# Fitting a minibinder to N-formylglutamate amidohydrolase

A loop phenylalanine stands out at this site on the target, N-formylglutamate amidohydrolase from Bacillaceae. The first helix of a 64-residue minibinder lies against it, while the second helix and an acidic loop meet other parts of the site. Binding has not been measured; every structure and effect described here is a computed prediction.

Target sequence: MNFNLWEKTFIEESFQGNQEGFHYIEGDLPILLSAPHSVTQQRNGKEKQGEFLTGPMVMHLQRQLNCHAIFKTKNLMDDANYNPKSTYRNFIKKIVNEHSINFLLDLHIMAPSRPYNIDLGTGRGKNIRHSQGPKIVNHIQKTLLAQGIHDVLIDHIFTAGYPHTVSADVSKSCNIFCLQIEMNWKLLENPSDSLYFKKILTALEIIIHYLASMEDYI

Starting binder: MTALEYYYAIKLREIGATESEIKVLLKIINILFRSFSSDDDDDDDSDDFDVAVELLLDAVAASK

Folding the sequences together gives this model.
């Protein structure tokens, strides 16, 4: 559980078997966690730093709960949340169908200057493709609040509305519930010393268990 | 050292910054990261920080 040590592997791009530029870890819950910006990416010819700790968080949650996980492991001069064509998103669509995945949570970071803690991107309702989609999003928001994470907004700035986002692309193609979760860097900056980092992880564990229980009604 | 500081320490060493320069430059980068935001990027944060850091790294490289 040394998250900063795990992050060094993402920063250095030192994963074994790194030719495709992403790793998938199979689970046994109908939930996929995604970190498309876990490494350096390139957008419009410009390099952009990774969204630090999103990769280690996805790996940790997969180990704890045995959900599915996918994360970028190498910068192939690409952006899995922006490019019109993405091998990362195509692979997600394949495993969603192969493993009957009903929920995708896409983890991202927003700048510490943002005056709120979490933005839940639903594509203004379009990406949360489940008969109880809005109810599920409200429960996720309440779970975060119950764990002490305040100022959780829905579709405030980061809606995941553009077709090239992981959430929009996968929800449209696979007709499943997809939610983009933008976390303020202030919450993640010191993973060893921050109660907020532990609060976020606990909240995400509770959320994943909740989503797994929703599977029983479908 | 934060993951942000680790990432930029590597970049600064690659362009020839000394360890004493890196200590100062990482403080500047932390200030830039906390200061710059965008209200315009619907799915990701803005380029303002990225532009500011690129200019800083270019200036350091030019001073070697």
């Amino acid at each position: 559980m040394n998250f900063n040590l795990w992050e060094k592997t993402f920063i250095e791009e030192s994963f074994q078997g790194n030719q495709e530029g992403f790793h998938y870890i199979e689970g046994d819950l109908p939930i996929l966690l995604s970190a498309p910006h876990s490494v350096t990416q390139q957008r419009n010819g410009k390099e952009k730093q990774g969204e630090f700790l999103t990769g280690p968080m996805v790996m940790h949650l997969q180990r704890q709960l045995n959900c599915h996980a996918i994360f970028k492991t190498k910068n192939l001069m690409d952006d899995a949340n922006y490019n019109p064509k993405s091998t990362y998103r195509n692979f997600i669509k394949k495993i969603v169908n192969e493993h009957s995945i009903n929920f995708l949570l896409d983890l991202h970071i927003m700048a510490p200057s943002r005056p709120y803690n979490i933005d839940l991107g639903t594509g203004r309702g379009k990406n949360i493709r489940h008969s109880q989609g809005p109810k599920i999003v409200n429960h996720i928001q309440k779970t975060l609040l119950a764990q002490g994470i305040h100022d959780v907004l829905i579709d405030h700035i980061f809606t995941a509305g553009y077709p090239h986002t992981v959430s929009a692309d996968v929800s449209k193609s696979c007709n499943i519930f997809c939610l983009q979760i933008e976390m303020n860097w202030k919450l993640l900056e010191n993973p060893s010393d921050s109660l907020y980092f532990k609060k976020i992880l606990t909240a995400l564990e509770i959320i994943i268990h909740y989503l797994a229980s929703m599977e029983d009604y479908i | 050292m934060t993951a942000l500081e680790y990432y930029y320490a590597i970049k600064l060493r690659e362009i020839g910054a000394t360890e004493s320069e890196i200590k100062v430059l990482l403080k500047i980068i932390n200030i830039l990261f906390r200061s710059f935001s965008s209200d315009d990027d619907d799915d990701d944060d803005s380029d303002d920080f990225d532009v500011a850091v690129e200019l800083l790294l270019d200036a350091v490289a030019a001073s070697k």

Each step edits the reference, meaning the best design so far. Residues belong to the binder unless marked as the target's.

## The acidic loop and helix 2

Problem 1. Is Asp44 to Tyr a predicted gain-of-affinity substitution?

Solution. No, predicted affinity is essentially unchanged. The loop tyrosine rests against target Arg43, which aspartate only grazes, but the added contact brings no evident benefit.

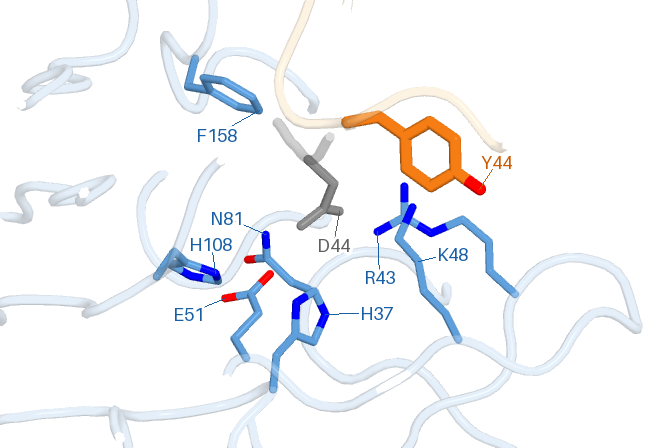
Asp44 to Tyr, old side chain gray and new orange, with target residues including Arg43 and Phe158 in blue. The close-ups each come from a single predicted structure, whose polar contacts are dashed; some don't hold up in repeat predictions, and the text doesn't count them.

Problem 2. Does Phe33 to Trp give better predicted affinity than the reference has?

Solution. Yes, better predicted affinity. This helix 2 position keeps its packing against target Pro112 and Trp185 and adds target Ala111. The larger indole probably covers this nonpolar patch more fully. Trp33 is carried forward.

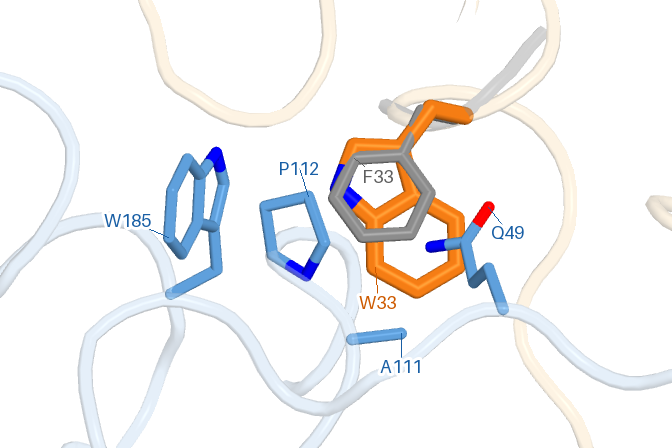
Phe33 to Trp beside target Ala111, Pro112 and Trp185.

Problem 3. Consider Asp42 to Glu. Does it raise, lower, or preserve predicted binding?

Solution. It preserves predicted binding. The longer loop side chain keeps its hydrogen bonds to target Thr159 and also reaches the backbone of target Ala160 and Gly161, yet the reference stands.

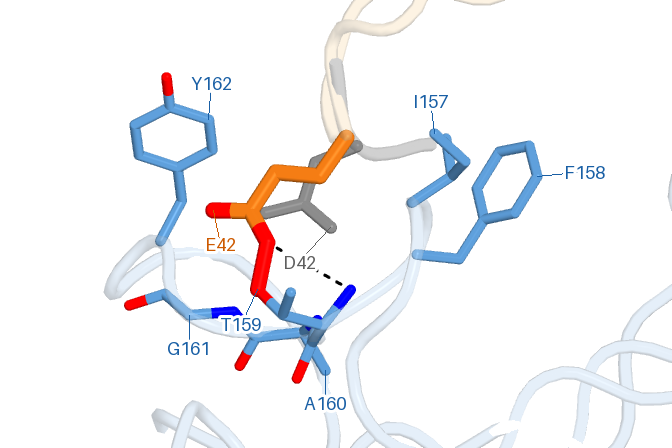
Asp42 to Glu beside target Thr159, Ala160, Gly161 and Tyr162.

## Helix 1, helix 3 and the loop

Problem 4. Do Tyr8 to Thr, Asp44 to Ala and Phe49 to Val bring a predicted affinity gain?

Solution. No, predicted affinity falls sharply. Thr8 in helix 1 lacks tyrosine's hydrogen bond to target Gln49. Ala44 meets target Tyr162, but the binder shifts and Asp50 loses its salt bridge to target Lys48.

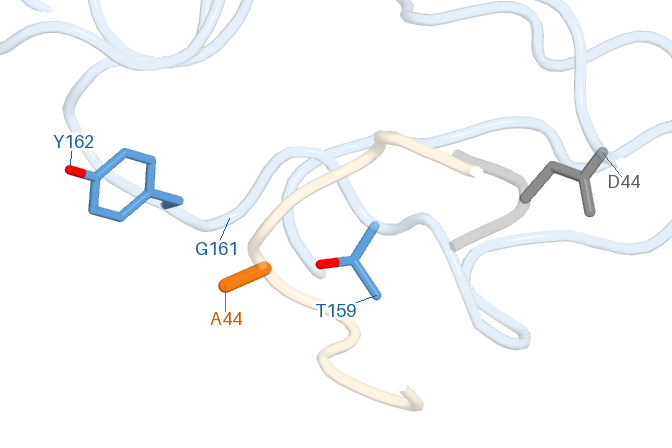
Asp44 to Ala near target Tyr162, with the old binder overlaid on the new pose.

Problem 5. Do Tyr6 to Leu, Arg34 to Leu, Asp39 to Arg and Asp44 to Thr improve on the reference's modelled affinity?

Solution. No, modelled affinity is far poorer. The leucines retain packing but cannot replace Tyr6's hydrogen bond to target Glu12 or Arg34's salt bridge to target Glu189. Those acids may need polar partners.

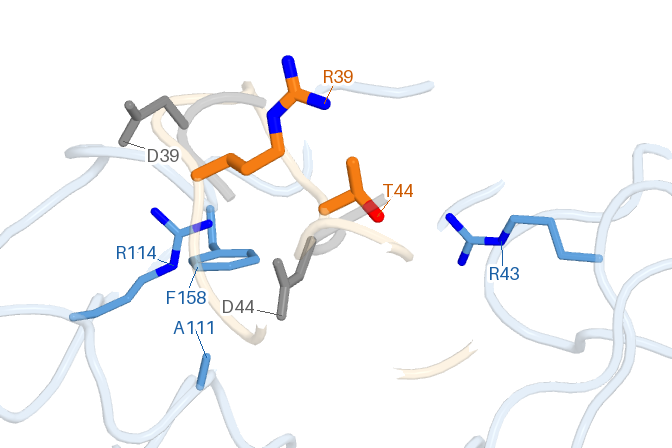
Asp44 to Thr and Asp39 to Arg near target Arg43, Arg114 and Phe158.

Problem 6. Consider Ile10 to Lys. Does it raise, lower, or preserve computed binding?

Solution. It preserves computed binding. Lysine lies against target Glu12, which isoleucine only brushes, but forms no salt bridge.

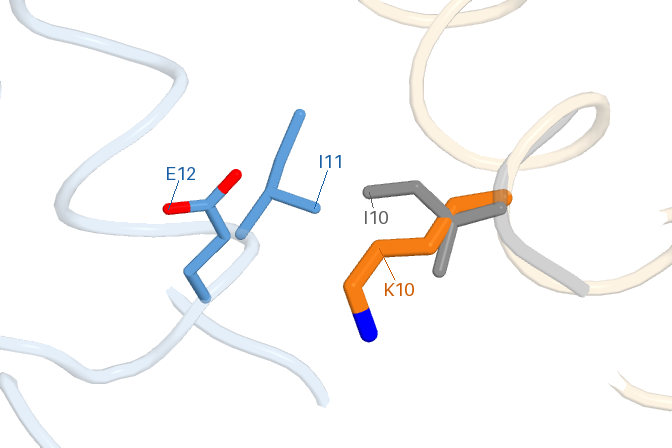
Ile10 to Lys beside target Ile11 and Glu12.

Problem 7. Are Ala3 to Gly, Leu4 to Arg and Asp50 to His together predicted to increase affinity?

Solution. No, predicted affinity drops steeply. Gly3 gives up packing against target Phe52 and may loosen helix 1, while His50 loses the salt bridge to target Lys48. New hydrogen bonds from Arg4 and His50 to target Gln49 apparently cannot compensate.

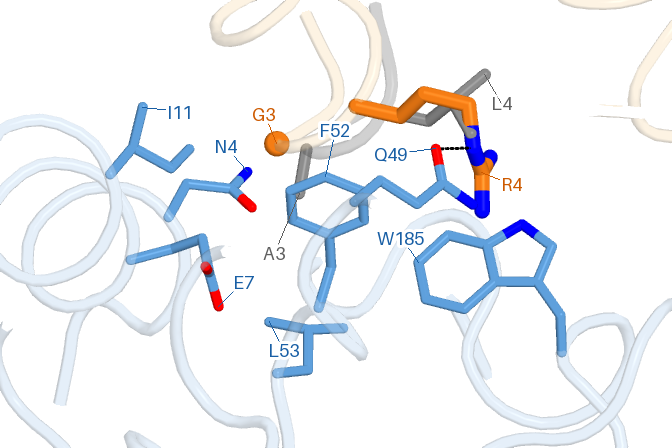
Ala3 to Gly and Leu4 to Arg near target Gln49 and Phe52.

Problem 8. Do Phe36 to Val, Asp47 to Ala and Phe49 to Ile give better expected affinity than the reference has?

Solution. No, expected affinity is much poorer. Position 36 loses its backbone hydrogen bond to target Ser113, and Asp50 its salt bridge to target Lys48. Asp47 and Phe49 hardly touch the target, so any effect there may be indirect.

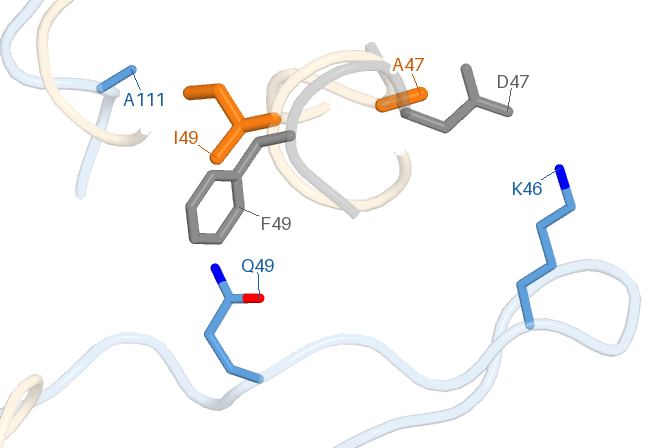
Asp47 to Ala and Phe49 to Ile near target Lys46, Gln49 and Ala111.

Problem 9. Consider Leu4 to Phe, Tyr8 to Ile, Ser37 to Ala and Val51 to Ile. Do they raise, lower, or preserve predicted binding?

Solution. They lower predicted binding. Phe4 adds packing against target Trp185, but the binder moves, losing the hydrogen bonds from Tyr8 to target Gln49 and from Ser37's backbone to target Ser113.

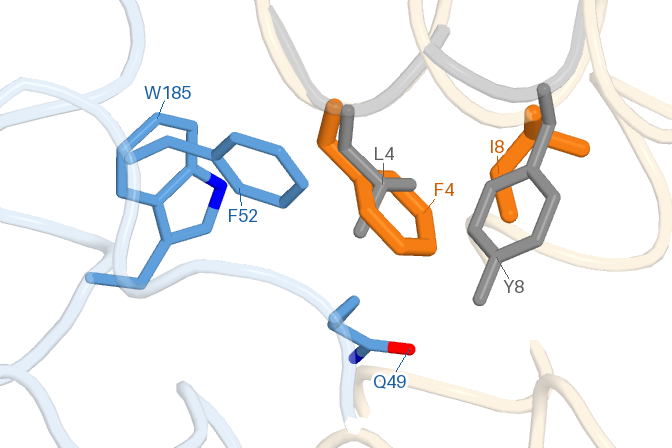
Leu4 to Phe and Tyr8 to Ile near target Gln49, Phe52 and Trp185.

## Where helix 2 meets the loop

Problem 10. Do Arg34 to Tyr, Ser38 to Pro and Val51 to Glu bring a modelled affinity gain?

Solution. No, modelled affinity stays about level. Tyr34 trades the salt bridge to target Glu189 for a hydrogen bond and adds packing against target Trp185 and Lys186, perhaps an even exchange. Pro38 settles against target Arg114.

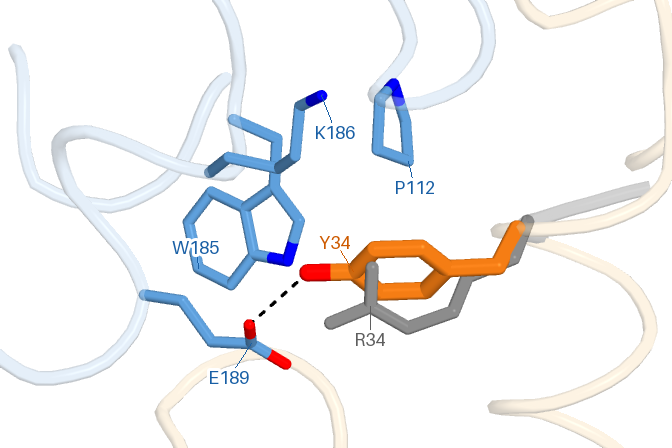
Arg34 to Tyr beside target Pro112, Trp185, Lys186 and Glu189.

Problem 11. Does Ser38 to Gly give better predicted affinity than the reference has?

Solution. No, about equal predicted affinity. Glycine makes a backbone hydrogen bond to target Arg114, which serine only skims; extra flexibility may offset the gain.

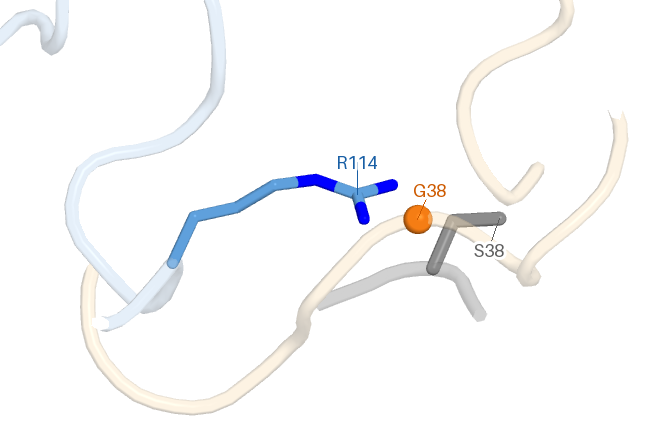
Ser38 to Gly beside target Arg114.

## The loop's acids and the surrounding helices

Problem 12. Consider Ala3 to Lys, Asp45 to Gln and Asp50 to Trp. Do they raise, lower, or preserve computed binding?

Solution. They greatly lower computed binding. The variant cannot be placed reliably, so its contacts are unknown. Lysine may crowd target Phe52 where alanine fits, and tryptophan cannot form Asp50's salt bridge.

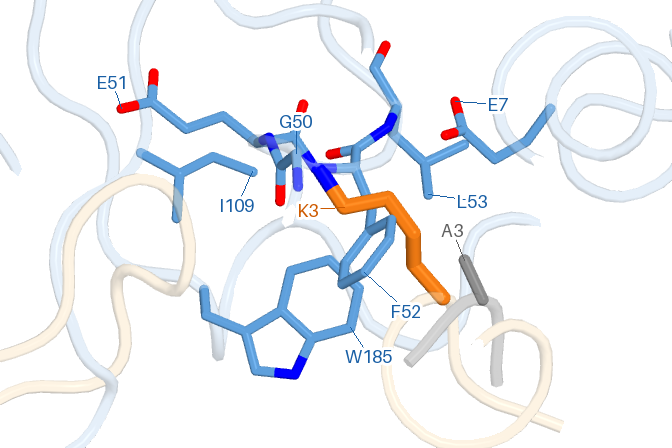
Ala3 to Lys near target Phe52, with the variant overlaid on the earlier pose.

Problem 13. Are Leu4 to Arg, Asp43 to Leu and Phe49 to Asn together predicted to increase affinity?

Solution. No, predicted affinity is much reduced. Arg4 gains a hydrogen bond to target Gln49, but Asn49 makes no lasting contact. The binder shifts, Asp42 leaves target Tyr162, and Asp50's salt bridge breaks.

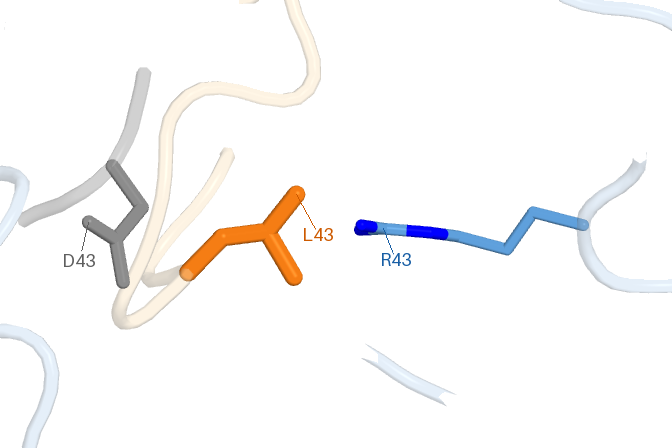
Asp43 to Leu near target Arg43, with the old binder overlaid on the new pose.

Problem 14. Do Tyr6 to Asp, Ser46 to Arg and Phe49 to Met improve on the reference's expected affinity?

Solution. No, expected affinity is poorer. Asp6 and Arg46 form salt bridges with target Lys8 and Glu51, respectively. These may be worth less than Tyr6's lost packing against target Lys8 and Ile11 and its hydrogen bond to target Glu12.

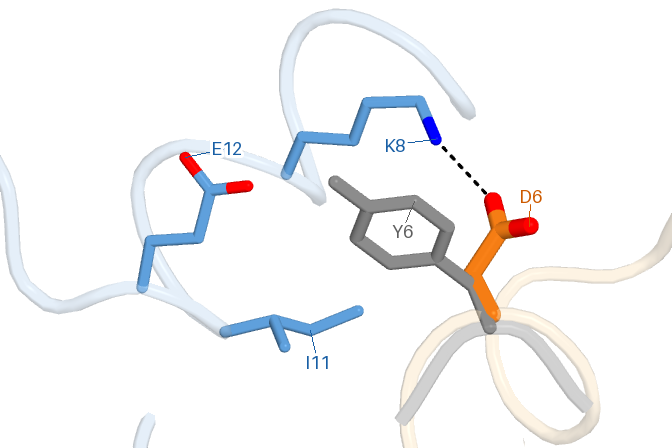
Tyr6 to Asp beside target Lys8, Ile11 and Glu12.

Problem 15. Consider Leu4 to Met, Tyr6 to Ser, Ile10 to Tyr and Asp45 to Tyr. Do they raise, lower, or preserve modelled binding?

Solution. They lower modelled binding. Small Ser6 loses tyrosine's packing and hydrogen bond, and the pose changes. Tyr10 covers target Ile11 and Glu12, seemingly without making up the difference, while Tyr45 finds no steady partner.

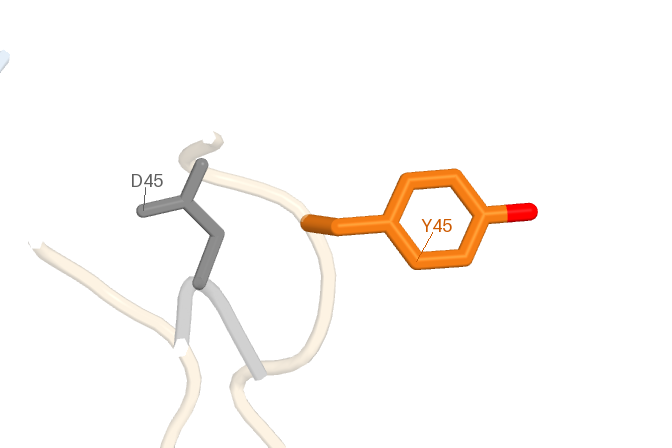
Asp45 to Tyr, with the old binder overlaid on the new pose and no target residue close enough to draw.

Problem 16. Do Lys11 to Gly, Asp43 to Asn and Asp45 to Asn bring a predicted affinity gain?

Solution. No, they reduce predicted affinity. Gly11 removes helix 1's salt bridge to target Glu47, and the binder repositions. Neutralizing the loop aspartates may also weaken attraction to target Arg43 and Lys48.

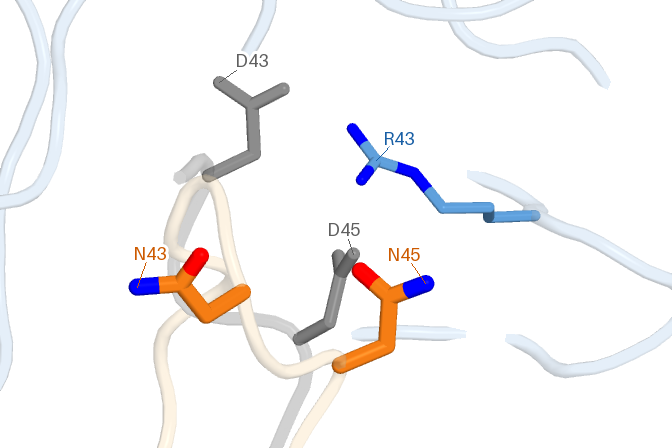
Asp43 to Asn and Asp45 to Asn near target Arg43, with the old binder overlaid on the new pose.

Problem 17. Do Arg34 to Tyr, Ser35 to Thr and Phe49 to Tyr give better computed affinity than the reference has?

Solution. Yes, better computed affinity. Tyr49 in helix 3 packs against and hydrogen-bonds to target Gln49, which phenylalanine only grazes. Tyr34 again hydrogen-bonds to target Glu189, and Thr35 makes little contact. Since Tyr34 also appears in the neutral step 10, Tyr49's hydroxyl is a plausible contributor, though no variant isolates it. All three edits are carried forward.

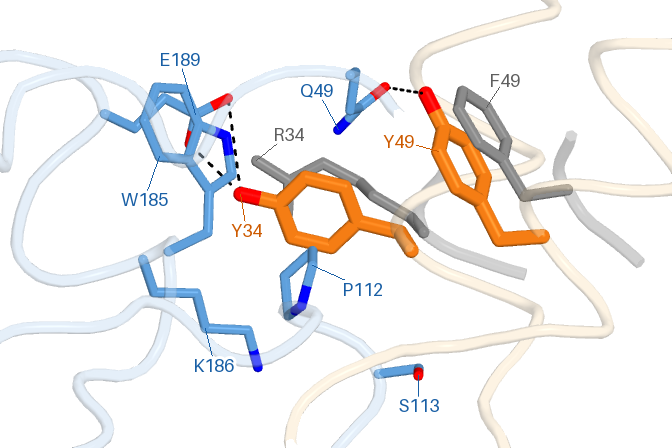
Arg34 to Tyr and Phe49 to Tyr near target Gln49, Pro112, Lys186 and Glu189.

Problem 18. Consider Phe36 to Leu, Asp39 to Ser, Asp42 to Glu and Asp50 to Gln. Do they raise, lower, or preserve predicted binding?

Solution. They raise predicted binding. Leu36 keeps the backbone hydrogen bond to target Ser113, and Ser39 takes over from Ser38 in making one to target Arg114. Glu42 extends to target Phe158, Ala160 and Tyr162. Gln50 exchanges the salt bridge for hydrogen bonds to target Lys48 and the backbone of target Glu47. Glu42 alone is neutral in step 3, so credit stays with the group, which is carried forward.

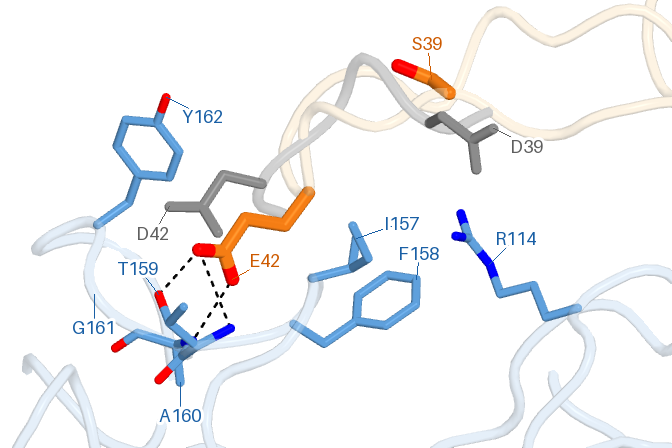
Asp42 to Glu and Asp39 to Ser near target Arg114, Phe158, Thr159 and Tyr162.

## The whole interface

The best design comes from step 18 and has a confidently modelled interface, with far better predicted binding than the start.

Final binder: MTALEYYYAIKLREIGATESEIKVLLKIINILWYTLSSSDDEDDDSDDYQVAVELLLDAVAASK

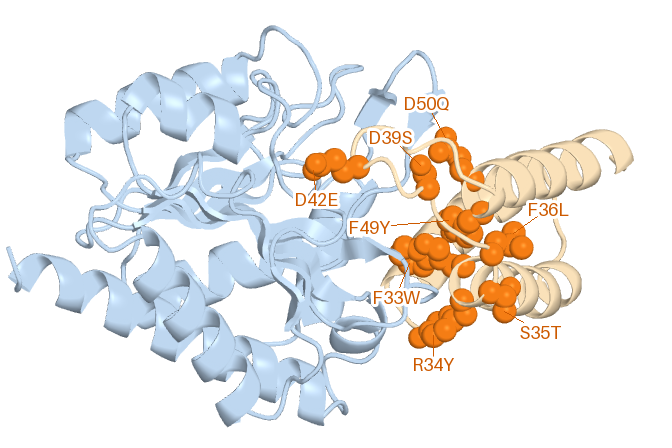
The final complex, target pale blue and binder pale orange, with side chains that differ from the start as orange spheres.

On helix 1, the predictions favor small Ala3, nonpolar Leu4 and aromatic Tyr7 around target Phe52, with Tyr6, Tyr8 and Lys11 partnering target Glu12, Gln49 and Glu47, respectively. On helix 2, they favor tryptophan at 33 against target Ala111, Pro112 and Trp185, the only gain traced to a single edit, with tyrosine alongside at 34. In the loop, they favor an acid at 42 for target Thr159 and aspartates at 43 and 45 near target Arg43. Helix 3 does best with tyrosine at 49 and a polar partner for target Lys48 at 50.

The predictions disfavor replacing Ala3, Tyr6, Tyr8 or Lys11, removing the ring at 49, and putting a ring at 50. Each of these cautions rests on grouped edits, so the blame for any one is uncertain.